A cysteine, the first of an adjacent pair, lies at the end of a short helix in the site considered here, with a threonine on one side and a lysine and a glutamine on the other. The target is a bacterial protein containing a sporulation initiation factor Spo0A C-terminal domain, and its partner is a 69-residue minibinder. All the structures and binding effects described here are predicted by computation, and none has been measured.

Target sequence: MRKIREQIYQDLRKLGLADSYYGEKFLYLALEIIQEEPTRLCCISKQIYPEIAKQYDTNIVCVERNLRTFISKLWETGHYEYFEKLAGKTLNKKPSNGEFLDIMSMYLENVDE

Starting binder: ESLLQRLVKLFARLEAAAQTSPAAREVYERGASIVEDMEEEQVDDSKPYVRRAIEQIMSDTRAVLRALQ

A model of the two together, with the target as the first chain:
């Protein structure tokens, strides 16, 4: 596996968001889980959030909220250019947690090629 | 019939094959919790990433079942 944290961290530094939110740590772990088993994207609240909640000694509501808040901050500060880079197309609205995880996981798979 | 309903039917055949086939059992055990959770949550199979996940599991399931014939 590539260094997911290192790849994304540089982007977040450029956007002024690195090391600012618990959602950042949850994002990294979510992407590692998806890389190992992409089909878990089908049901993130049952297949992804519980593992993150266990590792960080919290609950799935907290995981969801922190991810959503972080994605909102990325959307507000990321300039649409970053989301176009990730998605390969223009996004007209803020993605949901699941949509964002899908977009980012697909981007990371393609960057290694 | 929804794509999820089709997956559940197909996966039941895999579950049966897993009783006697180690290859089927390996595929079954990998997908069992995912399929159970999708069914329990009644996931929206119109979402692209949900459809991709269902189709991948169905593809893996069909491949092992075909190999057992």

The binder's second helix lies along the target's Cys42, Cys43, Lys46 and Gln47. Its third helix also meets Cys42, and covers the target's Thr39, Leu41 and the stretch from Gly98 to Asp102. Each round mutates the current lead, which at first is the starting binder.

The first round makes R52Y on the third helix, where the binder's arginine forms a salt bridge with the target's Asp102. The takeaway is that predicted binding deteriorates sharply. The tyrosine only grazes the target's Pro38, and the binder's Tyr49 loses touch with the target's Gly98 and Glu99. A neutral ring cannot replace the charge pair, which probably helps to seat this part of the helix.

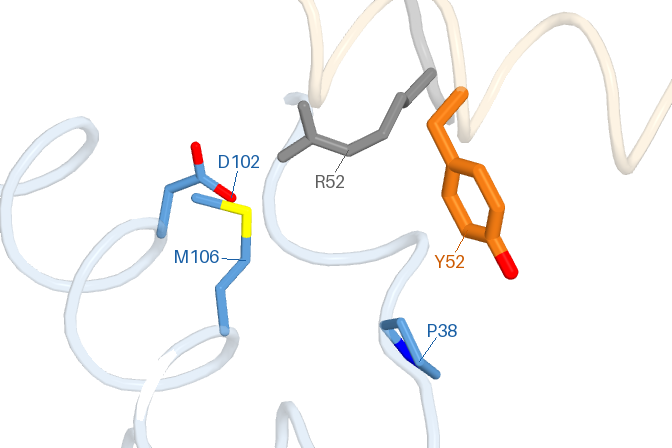
R52Y near the target's Pro38, Asp102 and Met106, with the old side chain in gray, the new one in orange and target residues in blue. Throughout, dashed lines are the polar contacts of just the one model drawn; the text follows the consensus of the predictions, so the two can differ.

Next comes D37Q, on the second helix. The binder's aspartate rests against the target's Lys46 and hydrogen-bonds to its Gln47. Set against the current lead, the variant is found to be inferior in modelled binding. Glutamine keeps both partners, but the binder's Glu41 and Val43 leave the target's Cys43. The longer side chain may be hard to fit where the two proteins approach closely.

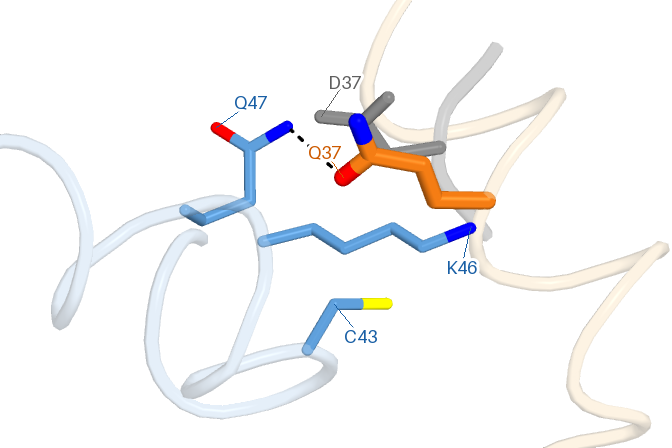
D37Q with the target's Cys43, Lys46 and Gln47.

A53V enlarges a third-helix alanine that sits against the target's Thr39. This round enters as a predicted regression from the current lead. Valine reaches the target's Cys42 as well, while the binder's Gln56 comes away from Thr39. A branched side chain plausibly props the helix off a surface that alanine lets it lie close to.

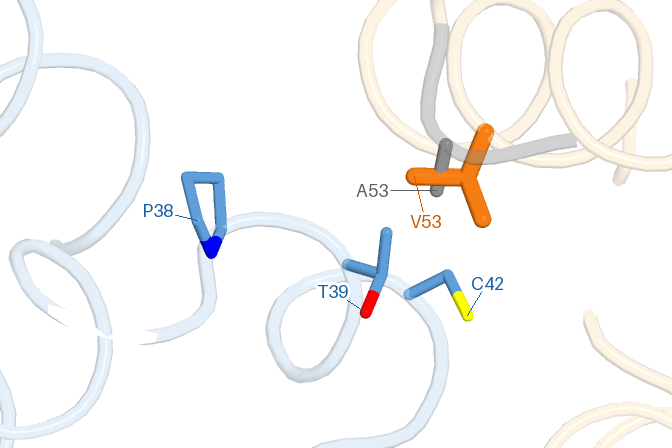
A53V beside the target's Pro38, Thr39 and Cys42.

Y49N replaces the third-helix tyrosine that spreads over the target's Leu41, Gly98, Glu99 and Asp102. With this mutation, the modelled complex seems much more loosely bound. Asparagine makes a hydrogen bond to the backbone of the target's Leu41 and still touches Asp102, but it falls short of Gly98 and Glu99. The new bond is apparently poor compensation for the surface a large ring covers.

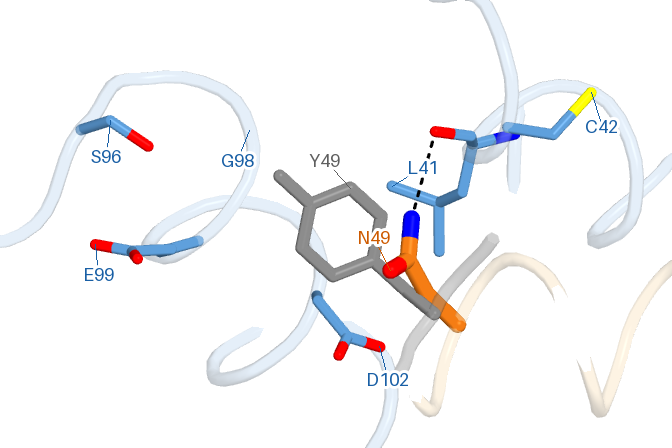
Y49N among the target's Leu41, Cys42, Ser96, Gly98, Glu99 and Asp102.

D37M returns to the binder's aspartate beside the target's Lys46 and Gln47. The variant is expected to show far weaker binding than the current lead. The model cannot place this binder on the target with confidence, so there are no contacts to interpret. Methionine is long and a poor hydrogen-bonding partner, and either property could count against it.

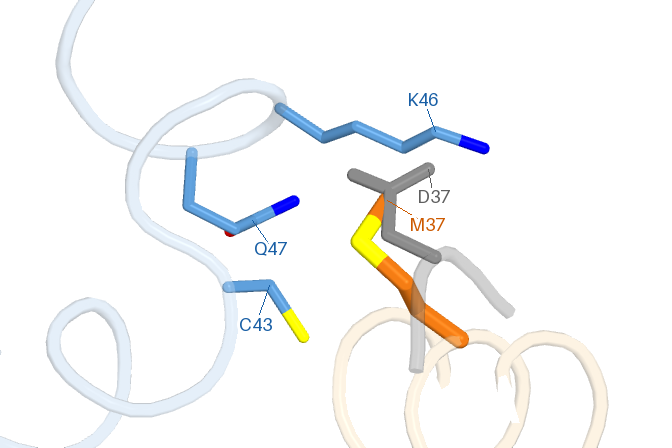
D37M and the target's Cys43, Lys46 and Gln47.

I57L exchanges isomers at a third-helix position touching the target's Thr39. It yields a binder predicted to grip the target about as firmly as the current lead. Leucine makes the same contact, which suggests that the position of the branch matters little here. Isoleucine stays.

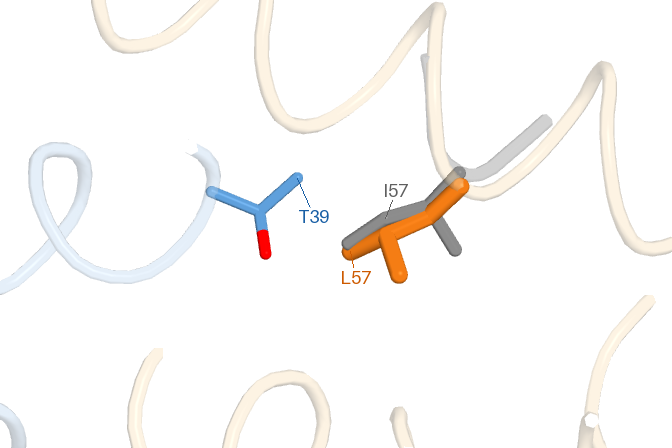
I57L next to the target's Thr39.

Y49H puts a smaller ring in place of the binder's tyrosine over the target's Leu41, Gly98, Glu99 and Asp102. The upshot is that computed binding deteriorates. Histidine holds on to Leu41 and Asp102 but misses the other residues. The penalty is milder than with asparagine, consistent with a patch that favors broad aromatic cover.

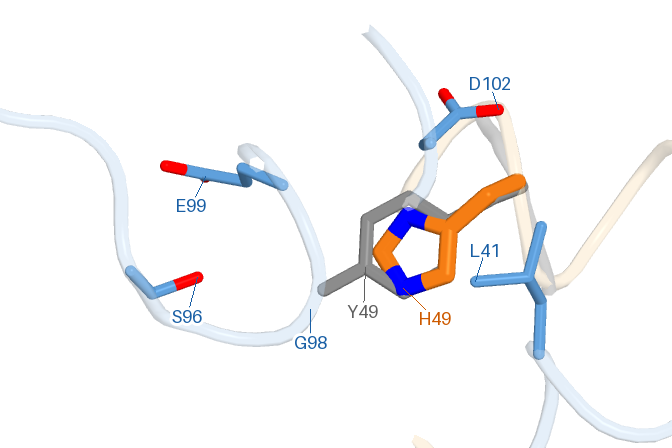
Y49H with the target's Leu41, Ser96, Gly98, Glu99 and Asp102.

M38L alters the second-helix methionine lying on the target's Cys42. Compared with the current lead, its predicted binding proves inferior. Leucine still meets the cysteine, and the binder's Ala53 now does too, so the contacts do not explain the decline. Methionine's flexible, unbranched chain may simply mould better to the sulfur-containing side chain.

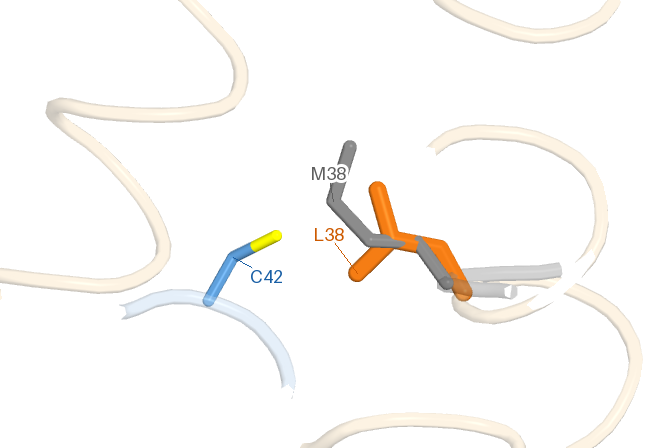
M38L against the target's Cys42.

D37L tries a branched hydrocarbon in place of the binder's aspartate, the neighbor of the target's Lys46 and hydrogen-bond partner of its Gln47. The computed result is a step back from the current lead. Leucine touches the target's Cys43, Lys46 and Gln47 but cannot make the hydrogen bond. The binder's Glu41 and Val43 also part from Cys43, and its Gln56 from the target's Thr39. Nonpolar bulk seems ill suited to this position.

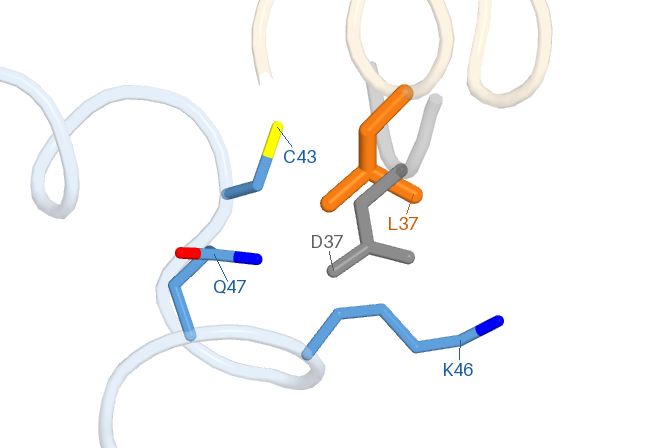
D37L beside the target's Cys43, Lys46 and Gln47.

D37S shortens the same binder aspartate, again changing what faces the target's Lys46 and Gln47. With serine, the predicted complex seems more tightly bound, and the variant becomes the current lead. Serine preserves the hydrogen bond to Gln47 and touches both Lys46 and the target's Cys43. The binder's Ser33 adds a hydrogen bond to Gln47, its Met38 reaches Cys43, and its Ala53 reaches the target's Cys42. These gains come despite the loss of the binder's Glu41 salt bridge to Lys46 and its Val43 contact with Cys43. Taken together, the substitutions here suggest that a small polar side chain lets the helix settle closer while still bonding to the glutamine.

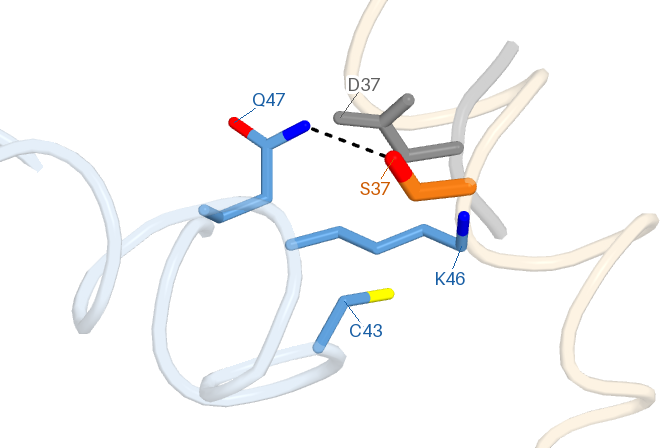
D37S with the target's Cys43, Lys46 and Gln47.

A53S/Q56R changes two third-helix residues on the D37S background. The alanine touches the target's Thr39 and Cys42, and the glutamine touches Thr39. The double variant will presumably show weaker binding than the current lead, according to the model. Serine hydrogen-bonds to the backbone of Thr39 but gives up Cys42, while arginine lies along Thr39 and the target's Pro38. The lost cysteine contact may matter, though this round cannot divide the cost between the mutations.

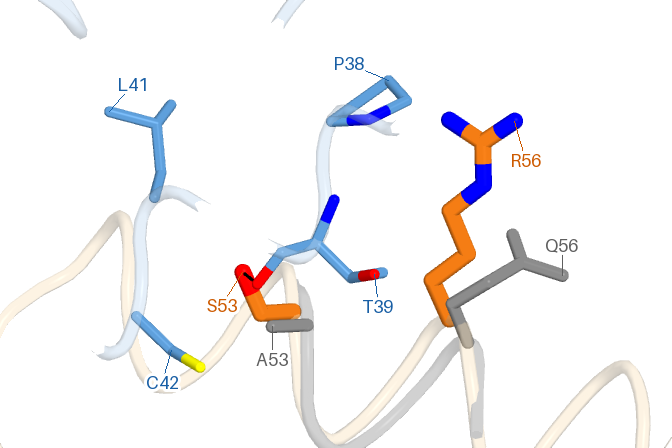
A53S/Q56R near the target's Pro38, Thr39, Leu41 and Cys42.

Q56R is then made alone, replacing the binder's glutamine on the target's Thr39. The resulting binder is predicted to hold the target about as firmly as the current lead, and is not carried forward. Arginine keeps the threonine contact and finds no salt bridge. The previous decline therefore seems to stem from the serine, or from the two mutations in combination.

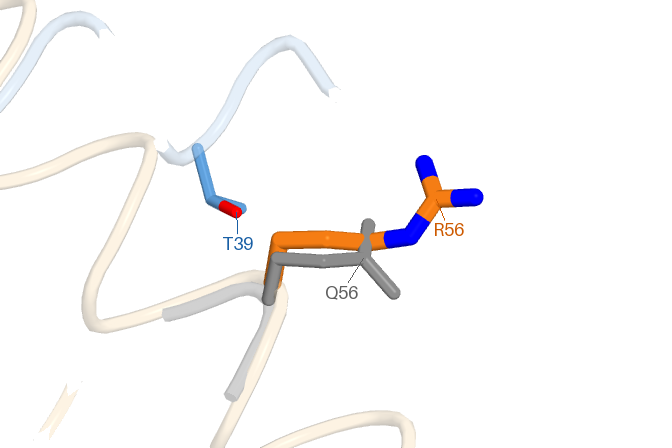
Q56R beside the target's Thr39.

Y49N/V50I alters the binder's tyrosine over the target's Leu41, Gly98, Glu99 and Asp102, together with the adjacent valine on the target's Cys42. The takeaway is a steep fall in predicted binding. No reliable bound arrangement emerges. Since Y49N alone was very costly in the starting binder, it could account for this result, and the effect of isoleucine remains unknown.

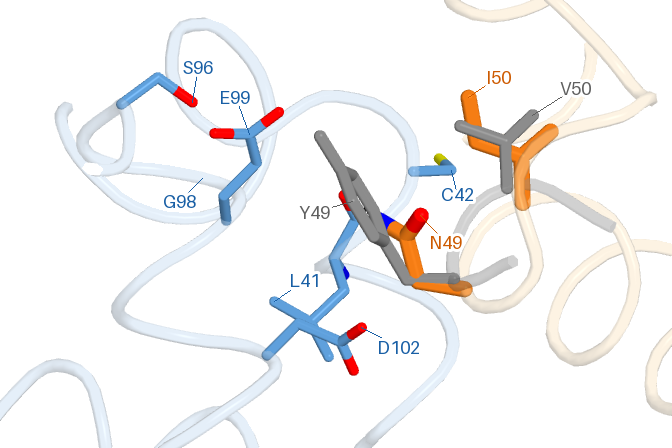
Y49N/V50I among the target's Leu41, Cys42, Ser96, Gly98, Glu99 and Asp102.

R52W places a large aromatic group where the binder's arginine pairs with the target's Asp102. Set against the current lead, its modelled binding is far inferior. Tryptophan lies on the target's Pro38 and Thr39, but the salt bridge is gone. The binder's Ala53 also leaves the target's Cys42, and its Gln56 leaves Thr39. As with tyrosine, a ring appears to be no substitute for a positive charge that reaches the aspartate.

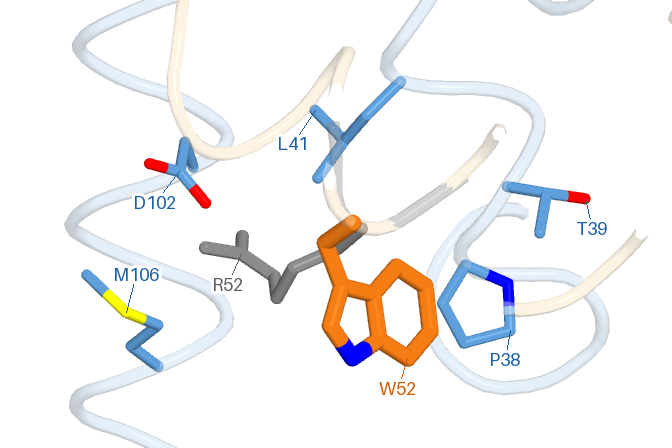
R52W with the target's Pro38, Thr39, Leu41, Asp102 and Met106.

E40D shortens a second-helix glutamate that, in the current lead, lies against the target's Lys46 and forms a salt bridge with it. This round registers essentially no predicted change. Aspartate retains the salt bridge without the accompanying packing, perhaps because a flexible lysine can meet an acid of either length. Glutamate is kept.

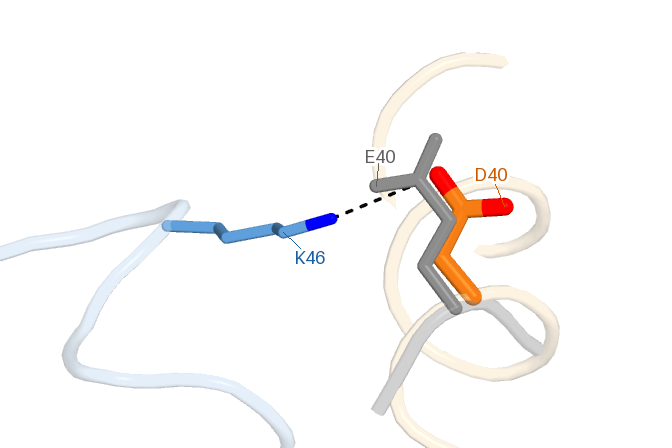
E40D and the target's Lys46.

E41L/A53S changes both binding helices. The binder's glutamate touches the target's Lys46, no longer through a salt bridge, and its alanine touches the target's Thr39 and Cys42. With this pair, the modelled complex seems more tightly bound, and both mutations pass into the current lead. The new leucine covers the target's Cys43 and Lys46, whose long hydrocarbon stem suits a nonpolar neighbor. Serine bonds to the Thr39 backbone and this time keeps Cys42. The binder's Ile34 and Ile57 also gain contact with Thr39. Given serine's earlier showing, leucine is a tempting explanation, but neither mutation is tested alone.

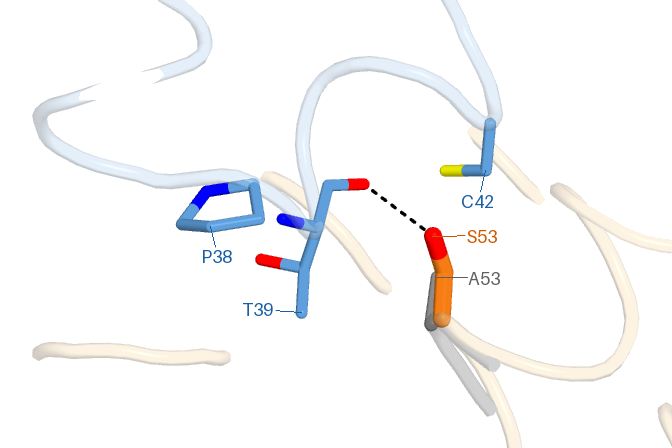
The A53S mutation of this pair, with the target's Pro38, Thr39 and Cys42.

G31Y introduces a large side chain at a second-helix glycine that has no lasting contact with the target. The variant is expected to show stronger binding than the current lead, and takes its place. Tyrosine settles against the target's Thr39, and the binder's Ile34 extends its contacts to the target's Arg40. The ring probably fills vacant space at the edge of the interface, and replacing glycine may also steady the helix.

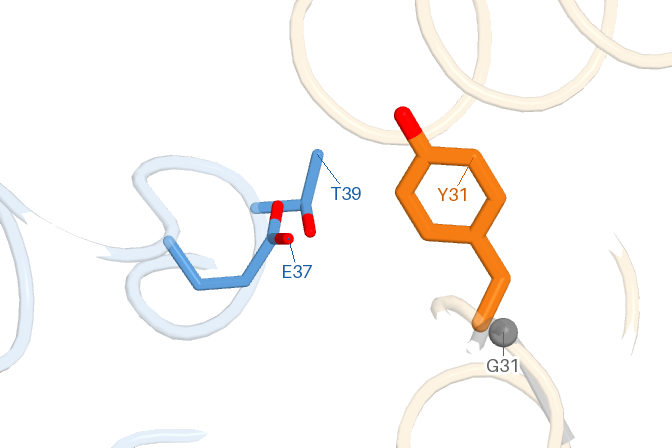
G31Y near the target's Glu37 and Thr39.

Q56R/R62Q changes the binder's glutamine on the target's Thr39, along with a third-helix arginine that makes no persistent contact. It yields a binder computed to grip about as firmly as the current lead, and neither mutation is adopted. Arg56 touches Thr39 as the glutamine did, and Gln62 stays clear of the target, so the interface has little reason to respond.

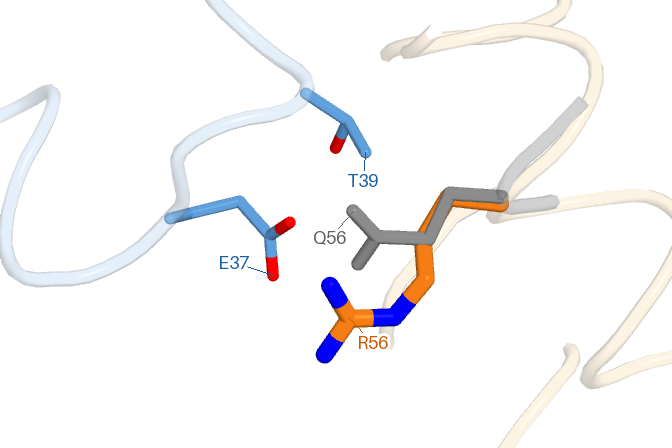
The Q56R mutation of this pair, with the target's Glu37 and Thr39.

The best design overall carries G31Y/D37S/E41L/A53S. It is predicted to bind far better than the starting binder, and its interface is modelled with confidence.

Final binder: ESLLQRLVKLFARLEAAAQTSPAAREVYERYASIVESMEELQVDDSKPYVRRSIEQIMSDTRAVLRALQ

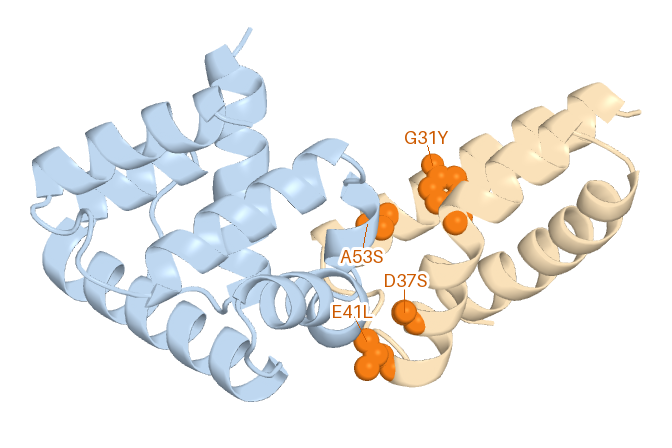
The whole final complex, with the target in pale blue, the binder in pale orange and the side chains that differ from the start as orange spheres.

On the binder's third helix, the predictions favor a large aromatic side chain at position 49, spanning the target's Leu41, Gly98, Glu99 and Asp102, and an arginine at 52 to pair with Asp102. Shrinking the first or putting a ring at the second is costly. Binder position 53, over the target's Thr39 and Cys42, is best kept small: valine is disfavored, and serine is supported only in company with E41L. Positions 56 and 57 tolerate the alternatives tried, and Val50 stays on Cys42.

On the binder's second helix, the predictions favor serine at 37, beside the target's Lys46 and Gln47, and disfavor long or bulky residues there. Methionine is preferred to leucine at 38, over the target's cysteines. Either acid serves at 40 to pair with Lys46, and leucine at 41 accompanies a predicted gain. Tyrosine at 31 adds cover over the target's Thr39. The binder's Ser33 and Ile34 at the target's Gln47, and its Arg30 salt bridge to the target's Glu37, complete the modelled interface, though none is varied. The favored binder fits closely around the cysteines and threonine, with its charged groups at the margins where they find partners.